Substitutions in a nanobody directed at an XRE family transcriptional regulator

The target was an XRE family transcriptional regulator from Actinocatenispora: MPNWEAVSVAMTDRMAELDLTQADVASKAGVALMTVRELQRNLTPRRRSPRTLAALSEALGWPRSRLEDLSNGDRGEEPTLPGTDVTRELGRLRQELAELSARVDAIEANGERSR

The starting binder was a nanobody, numbered here sequentially along its chain: EVQLVESGGGLVQPGGSLRLSCAASGYSISGSDVGWYRQAPGKGREFVAAIDWRGSTLYADSVKGRFTISRDNSKNTVYLQMNSLRAEDTAVYYCAATEPGDDFLDYWGQGTQVTVSS

In silico complex, binder last:
Amino acid sequence: MPNWEAVSVAMTDRMAELDLTQADVASKAGVALMTVRELQRNLTPRRRSPRTLAALSEALGWPRSRLEDLSNGDRGEEPTLPGTDVTRELGRLRQELAELSARVDAIEANGERSR
Amino acid sequence: EVQLVESGGGLVQPGGSLRLSCAASGYSISGSDVGWYRQAPGKGREFVAAIDWRGSTLYADSVKGRFTISRDNSKNTVYLQMNSLRAEDTAVYYCAATEPGDDFLDYWGQGTQVTVSS
């Protein structure tokens, strides 16, 4: 059974964070407004395709896999926090971890500038 | 070939009414979600009203109480009744629809101009 409550909570919180309405999200994702409303308000949503969930994830500034992972019960790696990151990984993030990953990102993006 | 063709636009005085039609061809609209959108010059396209395949409706706050969306599946057509029109309702109005059972608005009409003179 998909975890639509997790999807609804995440969408609601993210929409508030980004100051986006249901209509804004639907427009950015190219989907029917009722699809966004059913998912965001958890109105007995039917199973949605991975394509639909990916489009909505992107409209909310997330990796395409975010909402699908949530629907499957994954908390997922939290994207490295916005104001920071990316920053970092996780991907691998240990670093923790924060550490090794940031070096890798810097190396891939700009070579060894972070030294 | 799937087509959506809007009609019913025109010039109207403030407080007047217009009825827009969105006629679909090339497929049956009965299983589709359909919406009306509008775009004024220099602005982005904005949501106006939607009706899903079950007949459930949703409206933008700016038009609630003045506009009514409806569908007639036997005529393969969706309507937008616009009452108490205001200058800010001036825009090109588009209908958009999903394929039956799908979430994406892949089909769009060419638009019909609504002008509320002021």

All structures and outcomes described here were predicted computationally, and none was tested by experiment.

The first trial made the substitution D103K in CDR3 of the binder, which, from what the model said, likely diminished binding greatly. D103 had formed salt bridges with target R46 and R48 and hydrogen bonds with target T35 and T52, and had packed against target V31. With lysine, no reliable complex was obtained. A positive charge beside the target's arginines was presumably repelled, and the starting design remained the baseline.

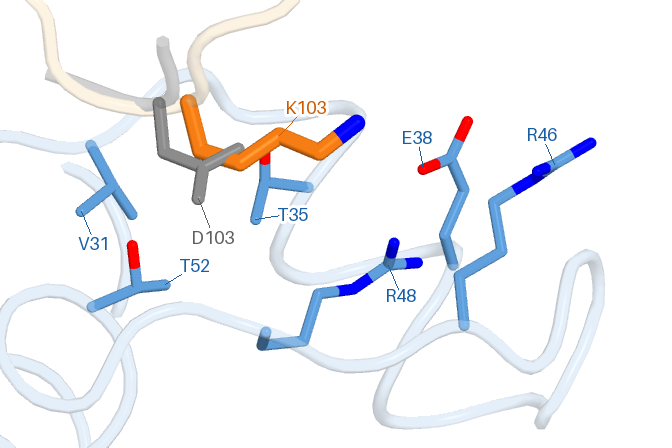
D103K, with the old side chain in gray, the new one in orange, and target residues including T35, R46, R48 and T52 in blue. The close-ups each come from a single predicted structure, whose polar contacts are dashed; the text goes by what most predictions agree on, which may be fewer bonds.

Adding R54K+L105W to the binder was expected to make binding much weaker. R54, in CDR2, had made a salt bridge with target E38, while L105, in CDR3, had rested against target V31 and A32 and shared a backbone hydrogen bond with target G30. The variant could not be placed with confidence. Lysine may have reached the glutamate less well, or tryptophan may have been too bulky, but the trial did not separate these possibilities.

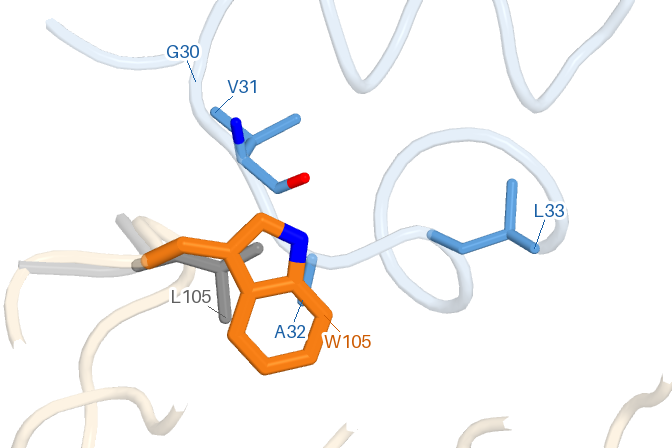
L105W laid onto the baseline's pose, beside target G30, V31, A32 and L33.

As a result of T98D, much of the predicted affinity was lost. T98, in CDR3, had only grazed target A32, and the variant had no dependable pose, so the contacts did not explain the loss. One possibility was that a carboxylate was poorly tolerated at the base of the loop.

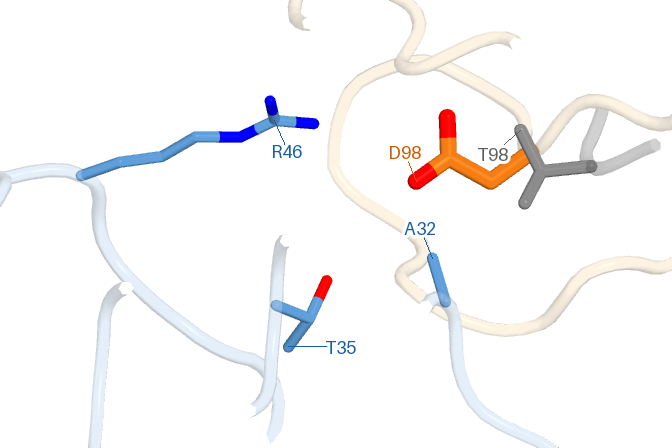
T98D with target A32, T35 and R46.

On the next prediction, D103S would make binding weaker. Serine kept the backbone hydrogen bond with target A32 and formed hydrogen bonds with target R48 and T52, but the salt bridges disappeared. Elsewhere, binder A50, W53 and R54 gained contacts with target M34, R46 and T44, respectively, without making up the difference. A small polar residue thus seemed to fit the site while lacking the charge that best complemented it.

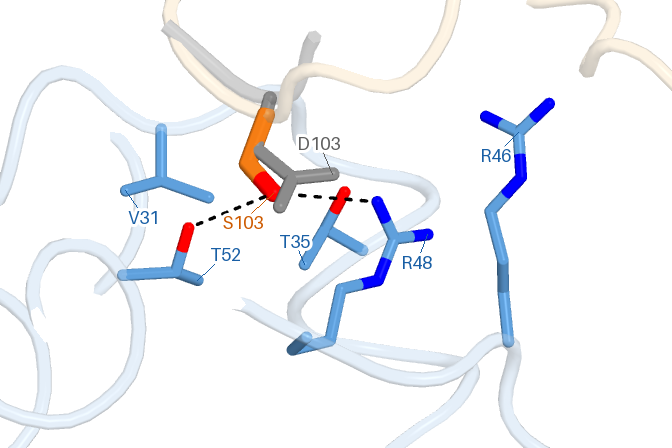
D103S among target V31, T35, R46, R48 and T52.

The fifth trial combined T98F+L105V, and the binder's modelled hold on the target became far looser. No trustworthy arrangement of the chains emerged. Phenylalanine introduced a large ring where threonine had scarcely met target A32, and the shorter, branched valine may have covered target V31 and A32 less well than leucine. Either substitution could have been responsible.

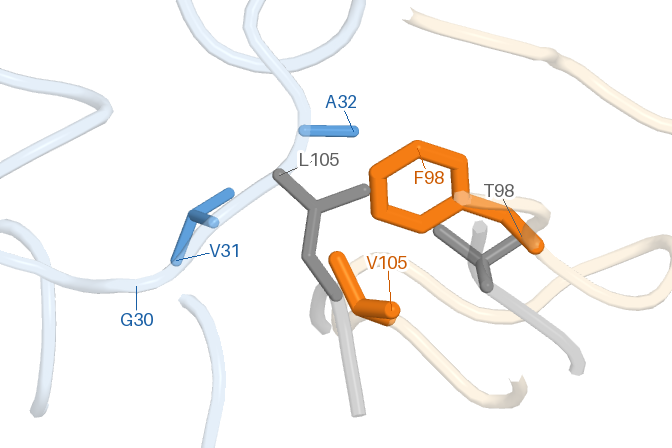
T98F+L105V beside target G30, V31 and A32.

According to the model, F104W likely diminished binding severely. F104, in CDR3, had lain against target V31, R51, T52 and A55. Tryptophan retained these partners, reached target G30 and added a hydrogen bond to target T52, so lost contacts could not account for the result. The larger ring may have fitted only at the cost of strain.

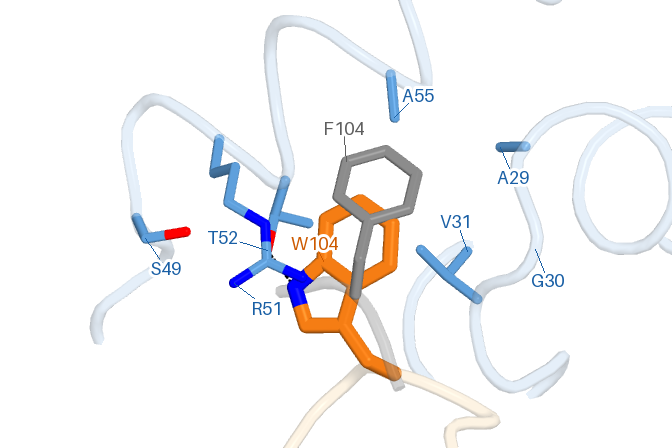
F104W with target residues including G30, V31, R51, T52 and A55.

Introducing D52W into CDR2 was predicted to make binding much weaker. D52 had sat close to the like charge of target E38, and tryptophan removed that apparent conflict while packing against target L33 and M34. These contacts looked favorable and left the outcome unexplained, although a bulky ring could have disturbed the loop.

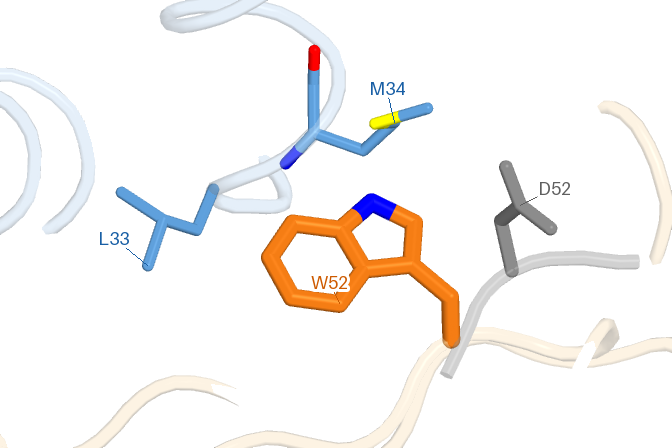
D52W next to target L33 and M34.

With D52R at the same position, computed affinity fell sharply. Arginine formed a salt bridge with target E38 and lay against target M34, but also brought positive charge near target R46 and R48. Repulsion may have contributed, yet the similar result with uncharged tryptophan suggested that the position had little room, or that aspartate helped to shape CDR2.

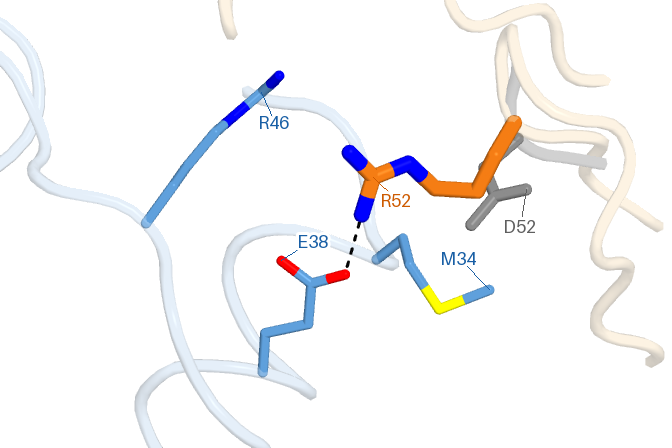
D52R with target M34, E38 and R46.

On the ninth prediction, T57P+D103N would make binding far weaker. T57, in CDR2, had only brushed target M34, whereas D103 had paired with target R46 and R48. The model found no convincing pose for the variant. Asparagine removed the charge and proline restricted the backbone, and either could have done harm. The baseline was still the starting design.

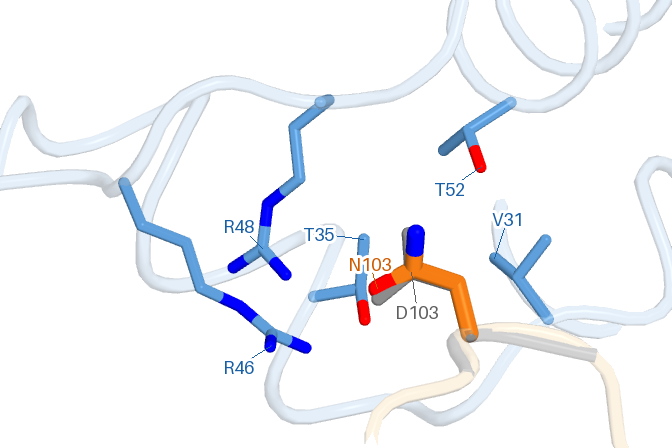
D103N superimposed on the baseline's pose, with target V31, T35, R46, R48 and T52.

The next change was S56R+T57V in CDR2, and the predicted hold on the target was tighter. Serine had hardly reached target M34, whereas the longer, positively charged R56 formed a salt bridge with target E38. V57, like the threonine before it, made only glancing contact with target M34. The new charge pair was a plausible explanation, although neither substitution was tested alone. Both were carried into the new baseline.

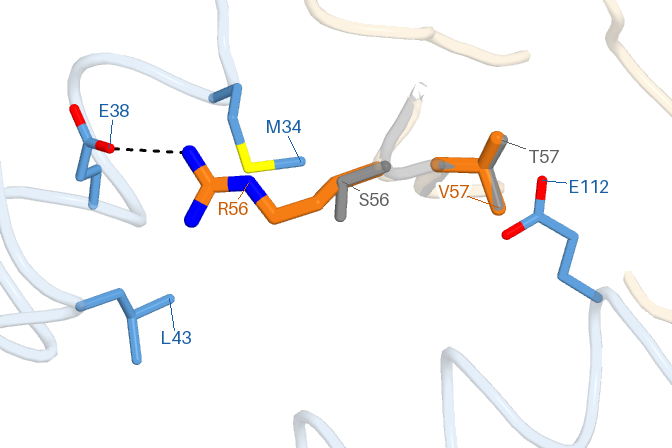
S56R+T57V, with the earlier binder laid onto the new pose, and target residues including M34, E38 and L43.

From what the model said, R54K+D103N likely diminished binding by a wide margin. In the baseline, R54 had engaged target E38 and the backbone of target T44, but lysine made no lasting contact. N103 preserved hydrogen bonds with target A32, T35 and T52 while losing the salt bridges to target R46 and R48, and binder D52 no longer met target M34. Even conservative replacements could therefore remove interactions, though their separate costs were unknown.

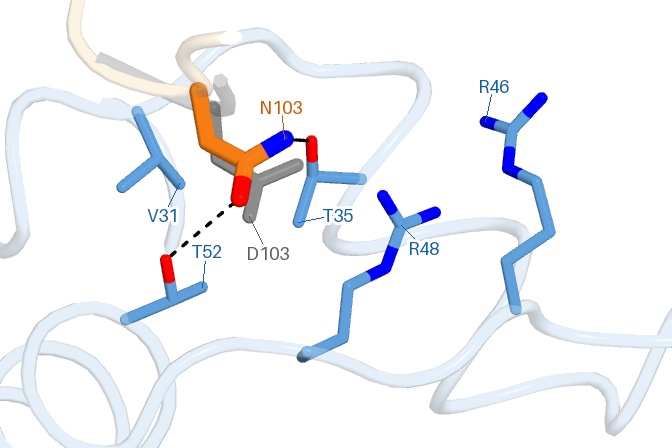
D103N beside target V31, T35, R46, R48 and T52.

Adding D102K+F104S to CDR3 was expected to make binding much weaker. A backbone hydrogen bond had linked D102 with target R46, and K102 had no consistent partner. S104 merely skimmed target G30 and V31, giving up the packing that phenylalanine had provided. Both the added positive charge near a target arginine and the missing ring could have contributed.

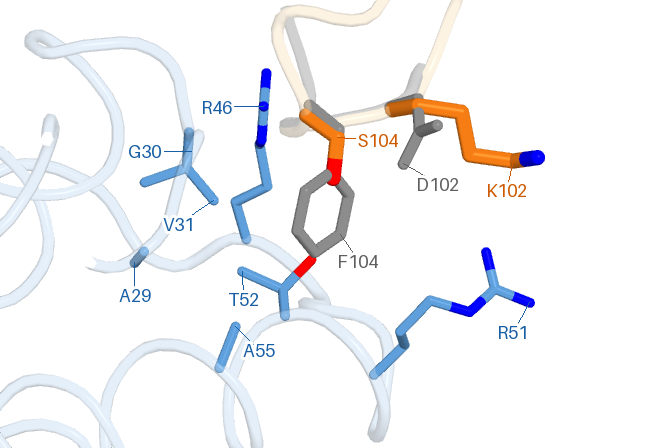
D102K+F104S with target residues including V31, R46, R51, T52 and A55.

As a result of D33T+G55L, predicted affinity was neither appreciably gained nor lost. In CDR1, T33 lay against target A32 just as aspartate had, suggesting that this contact did not need a charge. Position 55, in CDR2, made no persistent contact as either glycine or leucine. The pair was not carried forward.

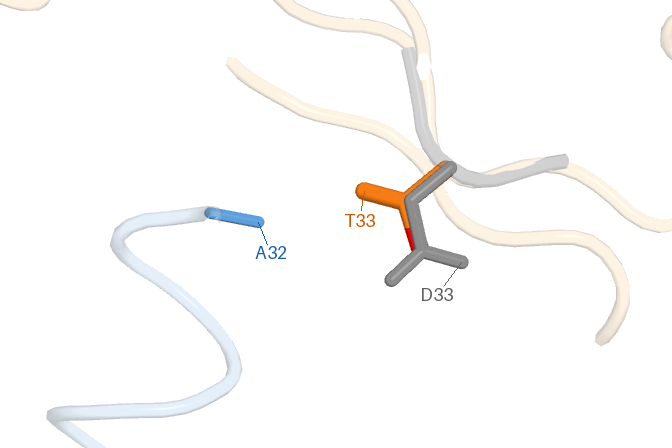
D33T beside target A32, with the earlier binder laid onto the new pose.

On the following prediction, R54D+R56S would make binding far weaker. Both CDR2 arginines had formed salt bridges with target E38, and R54 had also bonded to the backbone of target T44. Afterwards D54 had no stable partner and S56 only grazed target M34. New packing between binder L58 and target M34 did not compensate, consistent with a preference for positive charge on this part of the loop.

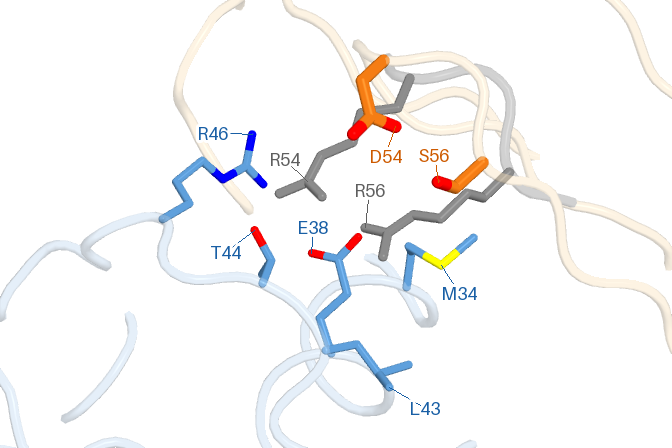
R54D+R56S with target M34, E38, L43, T44 and R46.

The fifteenth trial made G55L+F104I, and the modelled hold on the target was looser. L55 again had no steady contact. Of the target residues that phenylalanine had covered, isoleucine retained only R51, and neighboring binder D103 lost its packing against target V31, although binder L58 gained contact with target M34. Because G55L had been tolerated alongside D33T, the loss of the flat aromatic ring was the likelier cause.

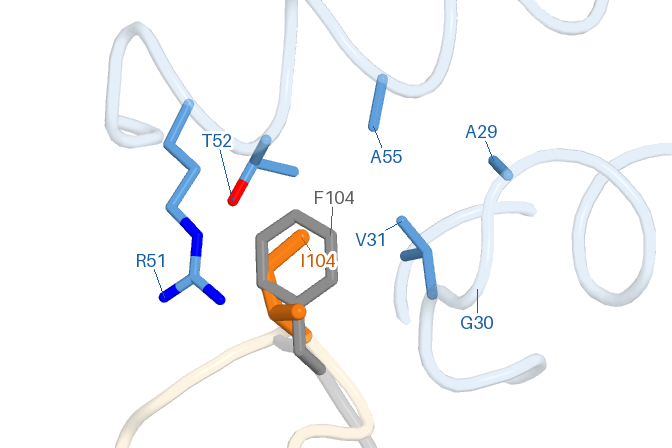
F104I with target residues including V31, R51, T52 and A55.

The model indicated that W53Y likely enhanced binding. Tryptophan at this CDR2 position had made only marginal contact with target R46. Tyrosine packed against that arginine and formed a hydrogen bond with target E38, so its smaller ring and hydroxyl group appeared well suited to a site bordered by opposite charges. W53Y joined S56R+T57V in the baseline.

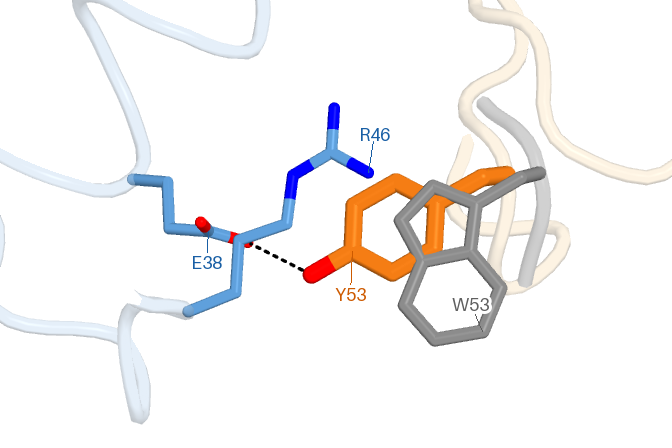
W53Y with target E38 and R46.

Introducing R56S+L58M into CDR2 was predicted to make binding weaker. The return to serine removed the salt bridge with target E38 and a hydrogen bond to the backbone of target L43. Methionine kept leucine's contacts with target L33 and R37 but not with M34. Binder Y53, R54 and D102 also lost hydrogen bonds to target E38, T44 and R46, respectively. R56 may have supported this wider network, though an effect of methionine could not be excluded.

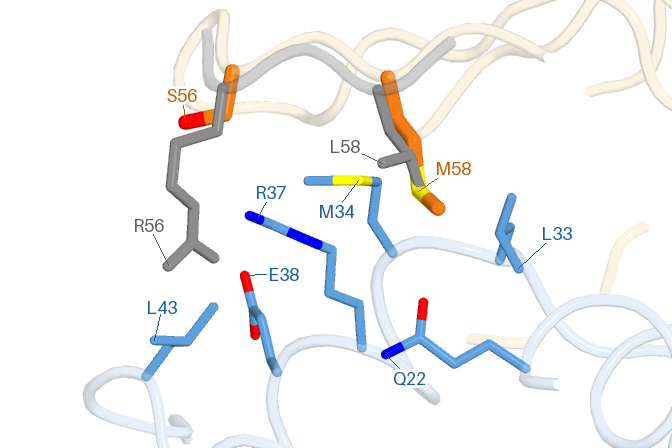
R56S+L58M with target residues including L33, M34, R37, E38 and L43.

As a result of L58E+G101W, predicted affinity was gained. In CDR2, E58 gave up leucine's contact with target M34 but still packed against target L33 and R37, and its carboxylate added a salt bridge with that arginine. In CDR3, G101 had scarcely met target R46, whereas W101 made a backbone hydrogen bond to it, perhaps because replacing glycine steadied the loop. The gain could not be assigned to either substitution, and both were kept.

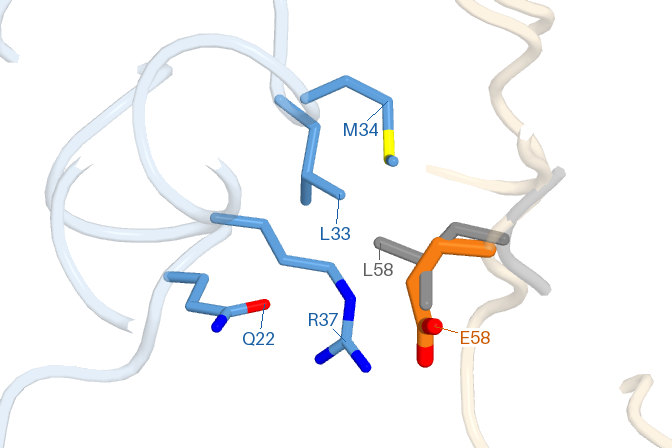
L58E with target Q22, L33, M34 and R37.

The best design overall carried W53Y+S56R+T57V+L58E+G101W. Its interface was modelled with confidence, and it was predicted to bind far better than the starting nanobody. Its sequence was: EVQLVESGGGLVQPGGSLRLSCAASGYSISGSDVGWYRQAPGKGREFVAAIDYRGRVEYADSVKGRFTISRDNSKNTVYLQMNSLRAEDTAVYYCAATEPWDDFLDYWGQGTQVTVSS

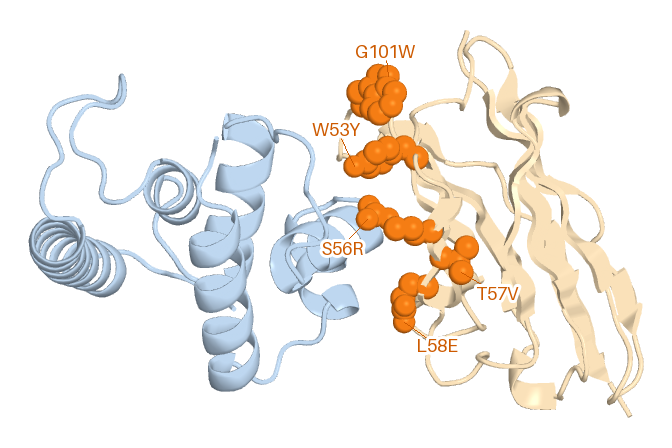
The whole final complex, with the target in pale blue, the binder in pale orange and the side chains that differ from the start as orange spheres.

Taken together, the predictions favored a binder that kept positions 103 to 105 of CDR3 unchanged. Aspartate at 103 complemented target R46 and R48 while hydrogen bonding to target T35 and T52. Phenylalanine at 104 covered target V31, R51, T52 and A55, and leucine at 105, varied only in combination, lay against target V31 and A32. In CDR2, the favored residues were tyrosine at 53 and arginine at 56, both engaging target E38, and arginine at 54, which in the final complex bonded to the backbone of target L43 and T44. Glutamate at 58, facing target R37, was favored together with tryptophan at 101.

The predictions argued against neutralizing or reversing the charge at binder position 103, enlarging or removing the ring at 104, and giving up the CDR2 arginines. They also disfavored large residues at 52 and the replacements tried for T98, although neither position made extensive contact with the target. In general, they favored charges and hydrogen bonding groups matched to their immediate partners on the target, arranged around an undisturbed CDR3 core.